# Reading the interface between a minibinder and a metallo-endopeptidase

The target, an ImmA/IrrE family metallo-endopeptidase from Phycisphaerae: MLTLWDLIEPVRRAWSAGRRPPAKPAPRVARAPKAGAARRSPTMQERYDAMVAEMLSAYGVKVRKWRKGSSGVARETRYSDGTVRRTLESPRPTGPMSAAIFLHEIGHHAIGFGVHSPRCLEEYHAWAFAVREMEARGLNVTEAVRRRVRRSLEYAVRKAVRRGLKHIPPELTPYV

The starting design, a 74-residue minibinder: QFSYDLESQKALFLAAFSEFLDEFLSSFFFLIESGLIGEDGEGDELTEDNLEEMAYFDRRFDIYEPIYQELFNQ

This is the structural model for those sequences.
Amino acid sequence: MLTLWDLIEPVRRAWSAGRRPPAKPAPRVARAPKAGAARRSPTMQERYDAMVAEMLSAYGVKVRKWRKGSSGVARETRYSDGTVRRTLESPRPTGPMSAAIFLHEIGHHAIGFGVHSPRCLEEYHAWAFAVREMEARGLNVTEAVRRRVRRSLEYAVRKAVRRGLKHIPPELTPYV
Amino acid sequence: QFSYDLESQKALFLAAFSEFLDEFLSSFFFLIESGLIGEDGEGDELTEDNLEEMAYFDRRFDIYEPIYQELFNQ
């Protein structure tokens, strides 16, 4: 007889399999975008590459890895000698979704880590940065991008409430 | 001190566990959509927050499993 527990075990196993750390940390240096060869209207990829170069330079960020998936991480490391390293991992911008995710990670560096608390408020502002930057550059903020923003913020709020948040920031009310 | 009502305990367990499962599945499917779980996420760095999230659900499953066995595998 199938029990409720028999039905959830495959999902639980897949969940546990997804949590392994990187087995071999192999730092990867992101390549600089290539300059265009001829004078013409830039292709969309040339626009994305220009945006990447500008954002990395403006915030002093290095790309540790271009991911295959649609997730990212932003990290600031302060060393004992006072130097600061700013990094991110994200998909390489090749379309609206990957551009939004890249700009979200840049957004953490742009707004500053821990400046907005709790963490779900920081996520809100990092996504707001990404959307504003896309709009300012005439990049298409698609329905899929807006849905990803919504799902990410709903997840962040649910996680915060589960961890004991008592007062939800007003900016996050739509995502409760 | 008081005897428990087995059917009431089963109902309370299923209500609590259903709410937990809804939250777990929502988190799981979001992490699949984002590519953190699955083949495309292989080798990607898991943050301390990712690991805490995974540990939270593992602990809750560890709590619920023996209660389920006690109530339903008599």

The site on the target combines a hydrophobic helical face (Leu4, Trp5, Ile8, Val11, Trp15) with basic patches around Arg19, Arg64 to Lys68, and Arg151 to Arg163. The binder meets it with two helices and their connecting loop. All structures and binding effects here come from computer models, not measurements.

Each mutant is compared with the baseline, the best design so far. Mutations are always in the binder.

## 1. p.Asp62Asn

What is your call on p.Asp62Asn: keep, cut or indifferent?

Indifferent; predicted binding is about flat, and the baseline stands. Asp62, in the second helix, forms a salt bridge with target Arg12, whereas neutral asparagine finds no lasting partner. The bridge seems dispensable, perhaps because binder Glu65 also pairs with that arginine.

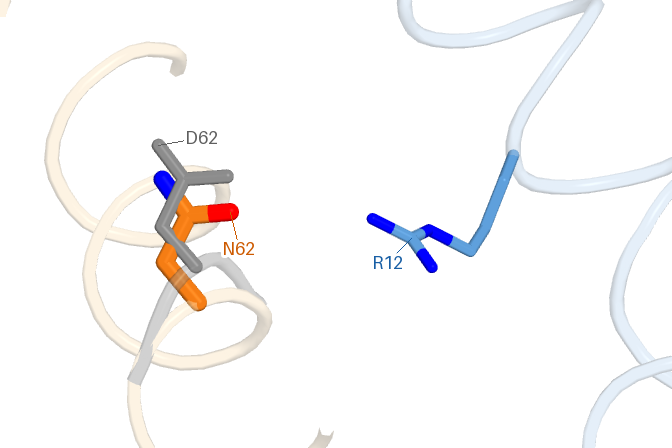
p.Asp62Asn near target Arg12, with the old side chain gray, the new one orange and the target blue. Dashes in these pictures mark polar contacts in a single prediction; only those that persist from model to model count as bonds in the text.

## 2. p.Ala55Asp

Does p.Ala55Asp reduce the binder's predicted affinity?

No, it raises it, and this mutant becomes the baseline. Ala55, in the second helix, has no stable contact with the target, but aspartate forms a salt bridge with target Arg19. That pairing plausibly supplies the gain. The binder's loop also shifts its contacts, but did so without benefit in the previous mutant.

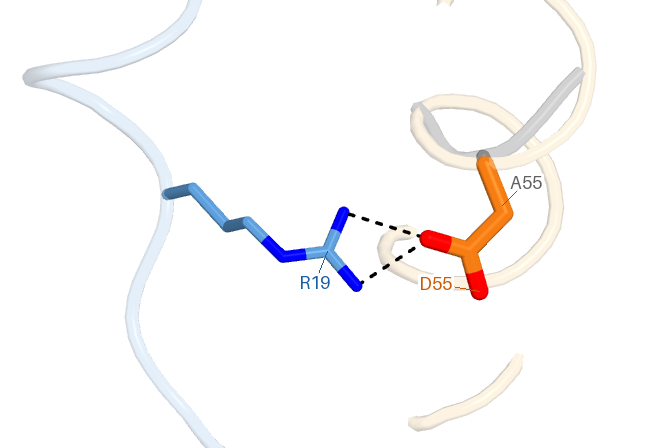
p.Ala55Asp beside target Arg19.

## 3. p.Ser26Asp

With p.Ser26Asp as the only difference from the baseline, would binding remain the same?

No, it is predicted to fall sharply, so serine stays. Ser26, in the first helix, only grazes target Arg158. Aspartate pairs with target Arg67 instead, while binder Glu23 loses its bridge to target Arg162 and binder Ser27 leaves target Tyr155. The new attraction may come at the expense of a better arrangement.

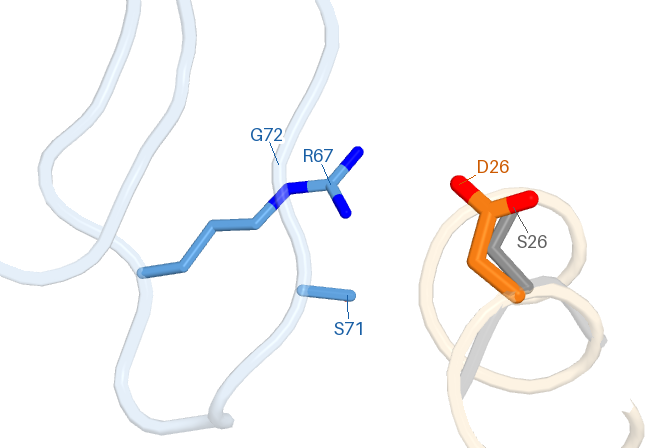
p.Ser26Asp with target Arg67, Ser71 and Gly72, the old binder superposed on the new pose.

## 4. p.Glu65Lys

Does p.Glu65Lys favor or disfavor binding?

Neither, by prediction, and the baseline is unchanged. Reversing this second-helix charge removes a salt bridge to target Arg12, but lysine still rests against target Trp5. Binder Asp58 picks up the arginine, which may compensate.

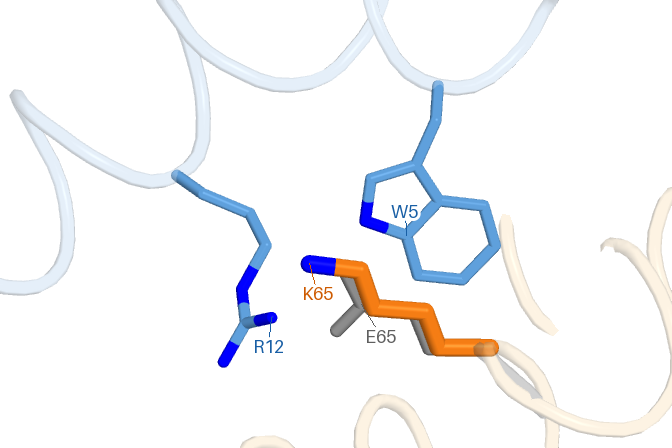
p.Glu65Lys with target Trp5 and Arg12.

## 5. p.Leu21Val

Should p.Leu21Val be kept or cut, or does it make no difference?

Cut; modelled binding is much worse. Leu21, in the first helix, lies against target Ile8. Valine touches both Ile8 and Leu4 of the target, so local contacts alone do not explain the drop. Its shorter, beta-branched side chain may reseat the helix, consistent with distant losses such as the bridge from binder Glu53 to target Arg163.

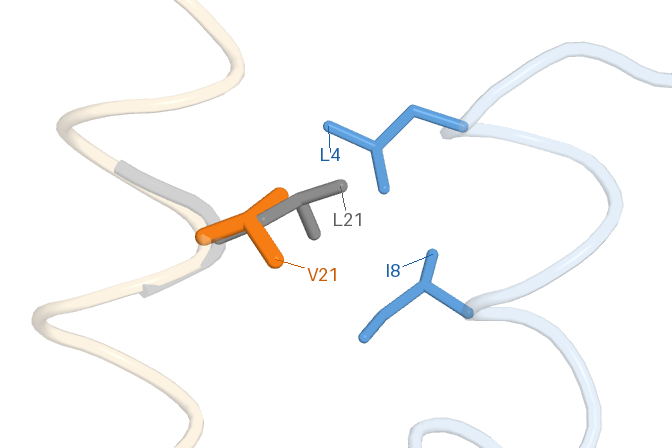
p.Leu21Val with target Leu4 and Ile8, the old binder superposed on the new pose.

## 6. p.Leu51Arg

Does p.Leu51Arg lower affinity for the target?

Yes, computed affinity drops steeply, and leucine is retained. Leu51, early in the second helix, nestles against target Arg19 and Pro22, while arginine holds no steady contact. Binder Asp44 also loses its hold on target Ser71. Lost nonpolar packing is a likely cause, possibly aggravated by placing a positive charge beside a basic loop.

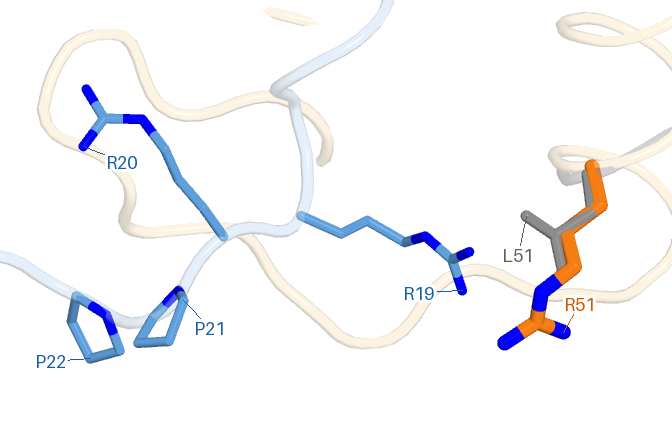
p.Leu51Arg with target Arg19, Arg20, Pro21 and Pro22.

## 7. p.Ser27Ala

If only p.Ser27Ala is introduced, does binding stay the same?

No, predicted binding increases, and the new baseline carries Ala27 alongside Asp55. Serine at this first-helix position sits against target Tyr155, which alanine only brushes. Binder Asp22 and Glu23 gain salt bridges to target Arg158, although Glu23 packs less closely on target Arg162. Alanine's small size and preference for helices may help the new bridges form.

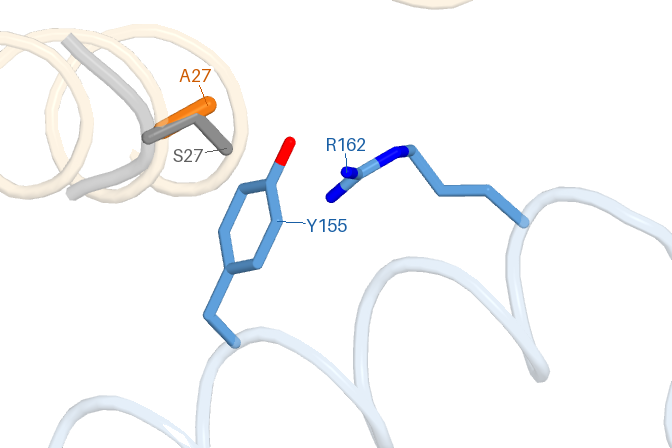
p.Ser27Ala with target Tyr155 and Arg162.

## 8. p.Phe29Gly

Is p.Phe29Gly favorable or unfavorable for binding?

It is strongly unfavorable in the model and is discarded. Phe29, in the first helix, has no persistent target contact, and glycine merely skims target Arg151. Contacts explain little, though binder Leu51 slips off target Arg19. Flexible glycine may destabilize the helix or remove packing within the binder.

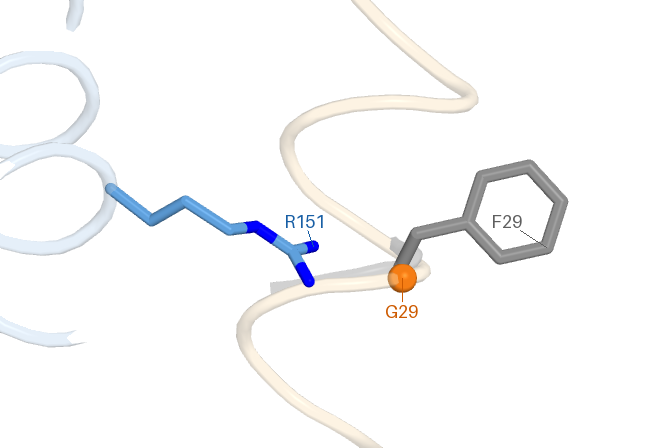
p.Phe29Gly near target Arg151.

## 9. p.Ser26Asp

With Ala27 now present, what is your call on p.Ser26Asp: keep, cut or indifferent?

Cut; predicted binding is again far weaker. Serine's light touch on target Arg158 gives way to an aspartate with no regular partner, and binder Asp22 and Glu23 lose their bridges to that arginine. In both backgrounds, another acid here appears to disturb the neighboring charge pairs.

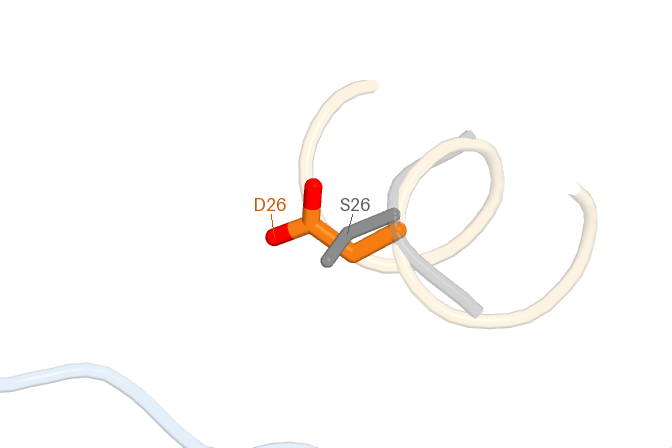
p.Ser26Asp with the old binder superposed on the new pose and no target residue close enough to draw.

## 10. p.Leu36Val

Does p.Leu36Val reduce the binder's affinity?

Yes, predicted affinity falls, so Leu36 stays. This loop leucine lies against target Ser71 and makes a backbone hydrogen bond to target Arg20. Valine scarcely reaches the serine, and the backbone bonds from binder positions 36, 41 and 44 to that arginine disappear. Branching nearer the backbone may alter the loop's shape.

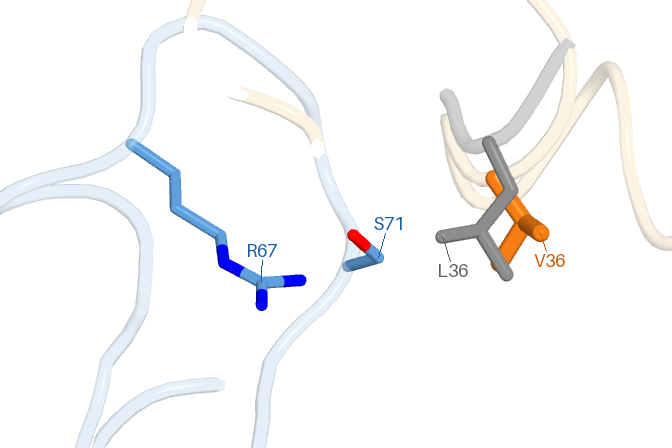
p.Leu36Val with target Arg67 and Ser71.

## 11. p.Asn73Leu

Would binding remain the same with p.Asn73Leu alone added to the baseline?

No, computed binding decreases greatly, and the mutation is dropped. Neither residue at this position near the binder's C-terminus engages the target consistently. Distant contacts vanish, including binder Leu36 with target Arg20 and binder Glu48 with target Pro22, but nothing local explains why.

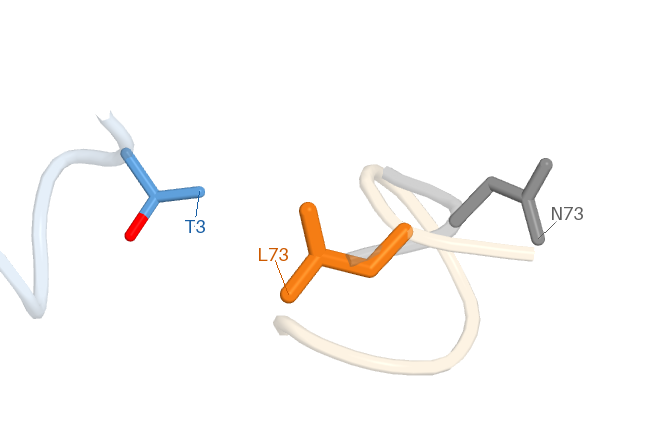
p.Asn73Leu with target Thr3.

## 12. p.Asp55Glu

Does p.Asp55Glu work for or against binding?

Against it, according to the prediction, so Asp55 remains. Glutamate preserves the salt bridge to target Arg19, yet binder Leu36 and Gly41 lose their backbone bonds to target Arg20. The extra methylene may change the pairing geometry enough to unsettle the loop.

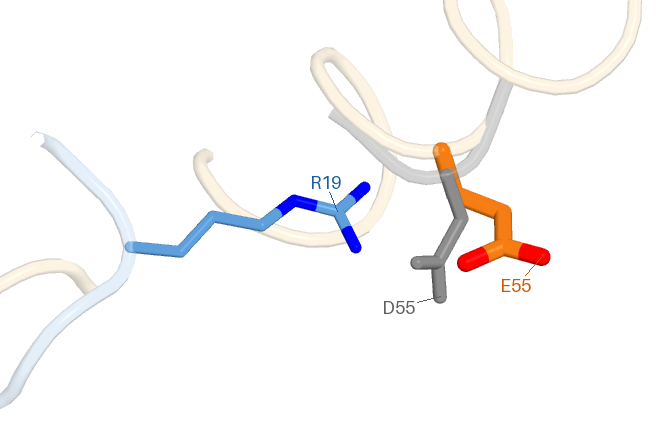
p.Asp55Glu beside target Arg19.

## 13. p.Glu45Asp

Keep, cut or indifferent: where does p.Glu45Asp belong?

Indifferent; expected binding hardly moves, and the baseline keeps Glu45. The shorter loop residue gives up a salt bridge to target Arg64 but retains the bridge to Lys65, packing with Ala23 and a backbone bond to Arg67, all on the target. Those seem sufficient.

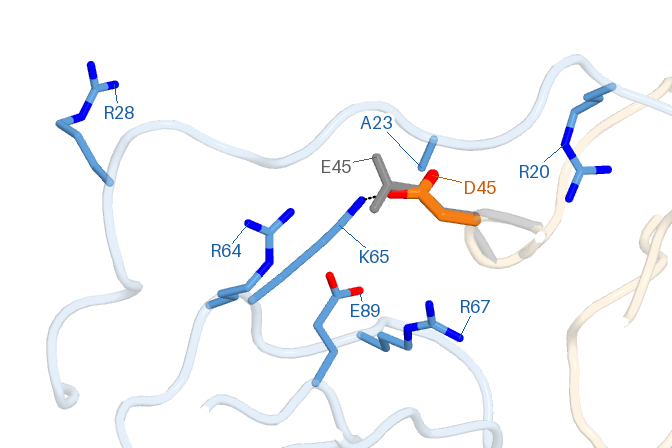
p.Glu45Asp with target residues including Ala23, Arg64, Lys65, Arg67 and Glu89.

## 14. p.Leu51Met

Does p.Leu51Met weaken affinity for the target?

Yes, modelled affinity declines, and the mutant is set aside. In this baseline Leu51 fits against target Arg19, Pro21 and Pro22, whereas methionine makes only glancing contact with Arg19. Together with the arginine mutant, this suggests that leucine's branched shape matters as well as its hydrophobicity.

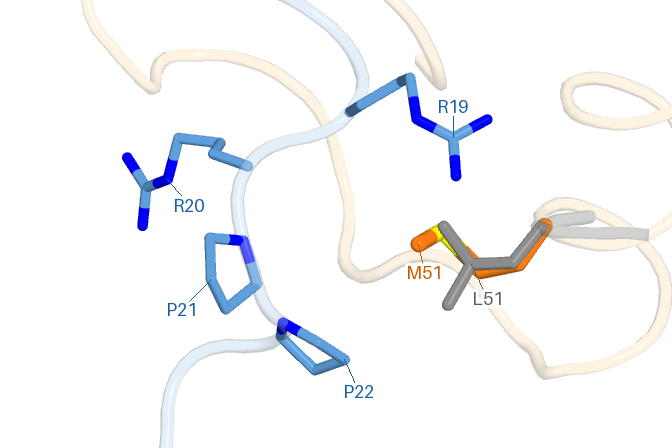
p.Leu51Met with target Arg19, Arg20, Pro21 and Pro22.

## 15. p.Asp55Lys

If p.Asp55Lys is the sole change, does binding hold steady?

No, it is predicted to decrease, and aspartate is kept. Lysine cannot form the salt bridge to target Arg19 and finds no stable substitute. Binder Leu36 also loses its bond to target Arg20. Since aspartate outperforms alanine, glutamate and lysine, this position probably needs both negative charge and short reach.

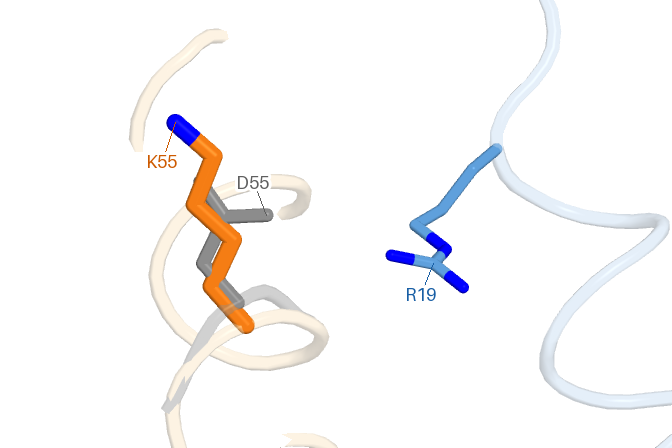
p.Asp55Lys beside target Arg19.

## What this target wants from a binder

The best design overall combines p.Ser27Ala and p.Ala55Asp. It is predicted to bind far better than the start, with a confidently modelled interface.

Its sequence: QFSYDLESQKALFLAAFSEFLDEFLSAFFFLIESGLIGEDGEGDELTEDNLEEMDYFDRRFDIYEPIYQELFNQ

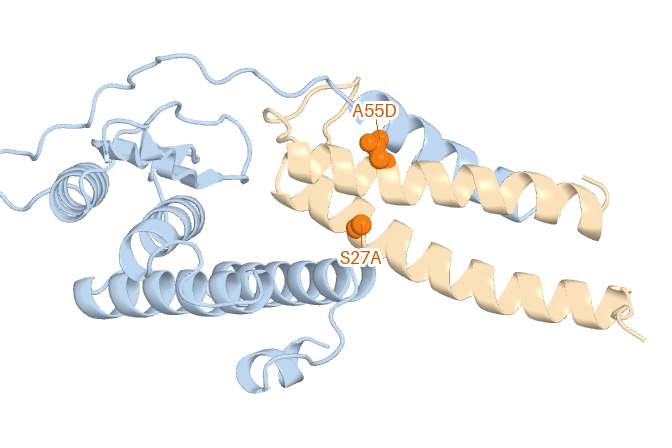
The whole final complex, with the target pale blue, the binder pale orange and the changed side chains, Ala27 and Asp55, as orange spheres.

The predictions favor a hydrophobic center bordered by well-placed acids. Binder Phe17, Leu21, Phe24, Phe28, Leu31, Met54, Phe57, Phe61 and Tyr68 cover the target's face from Leu4 to Trp15, while binder Phe30 meets target Tyr155. Of these, only Leu21 is tested, and it is strongly preferred to valine. Leucine is also preferred at binder position 51, against the target's proline-containing loop, and at 36, beside target Ser71.

At the border, the models favor binder Asp55 opposite target Arg19, and a small alanine at 27, which accompanies bridges from binder Asp22 and Glu23 to target Arg158. Binder Glu33, Asp49 and Glu53 pair with the same basic target helix, though they are untested. Binder positions 45, 62 and 65 tolerate the replacements tried.

The predictions argue against aspartate at binder position 26, glycine at 29, arginine or methionine at 51, glutamate or lysine at 55 and, for unclear reasons, leucine at 73. Even on so basic a surface, an added acid appears to help only where its position and length suit the surrounding contacts.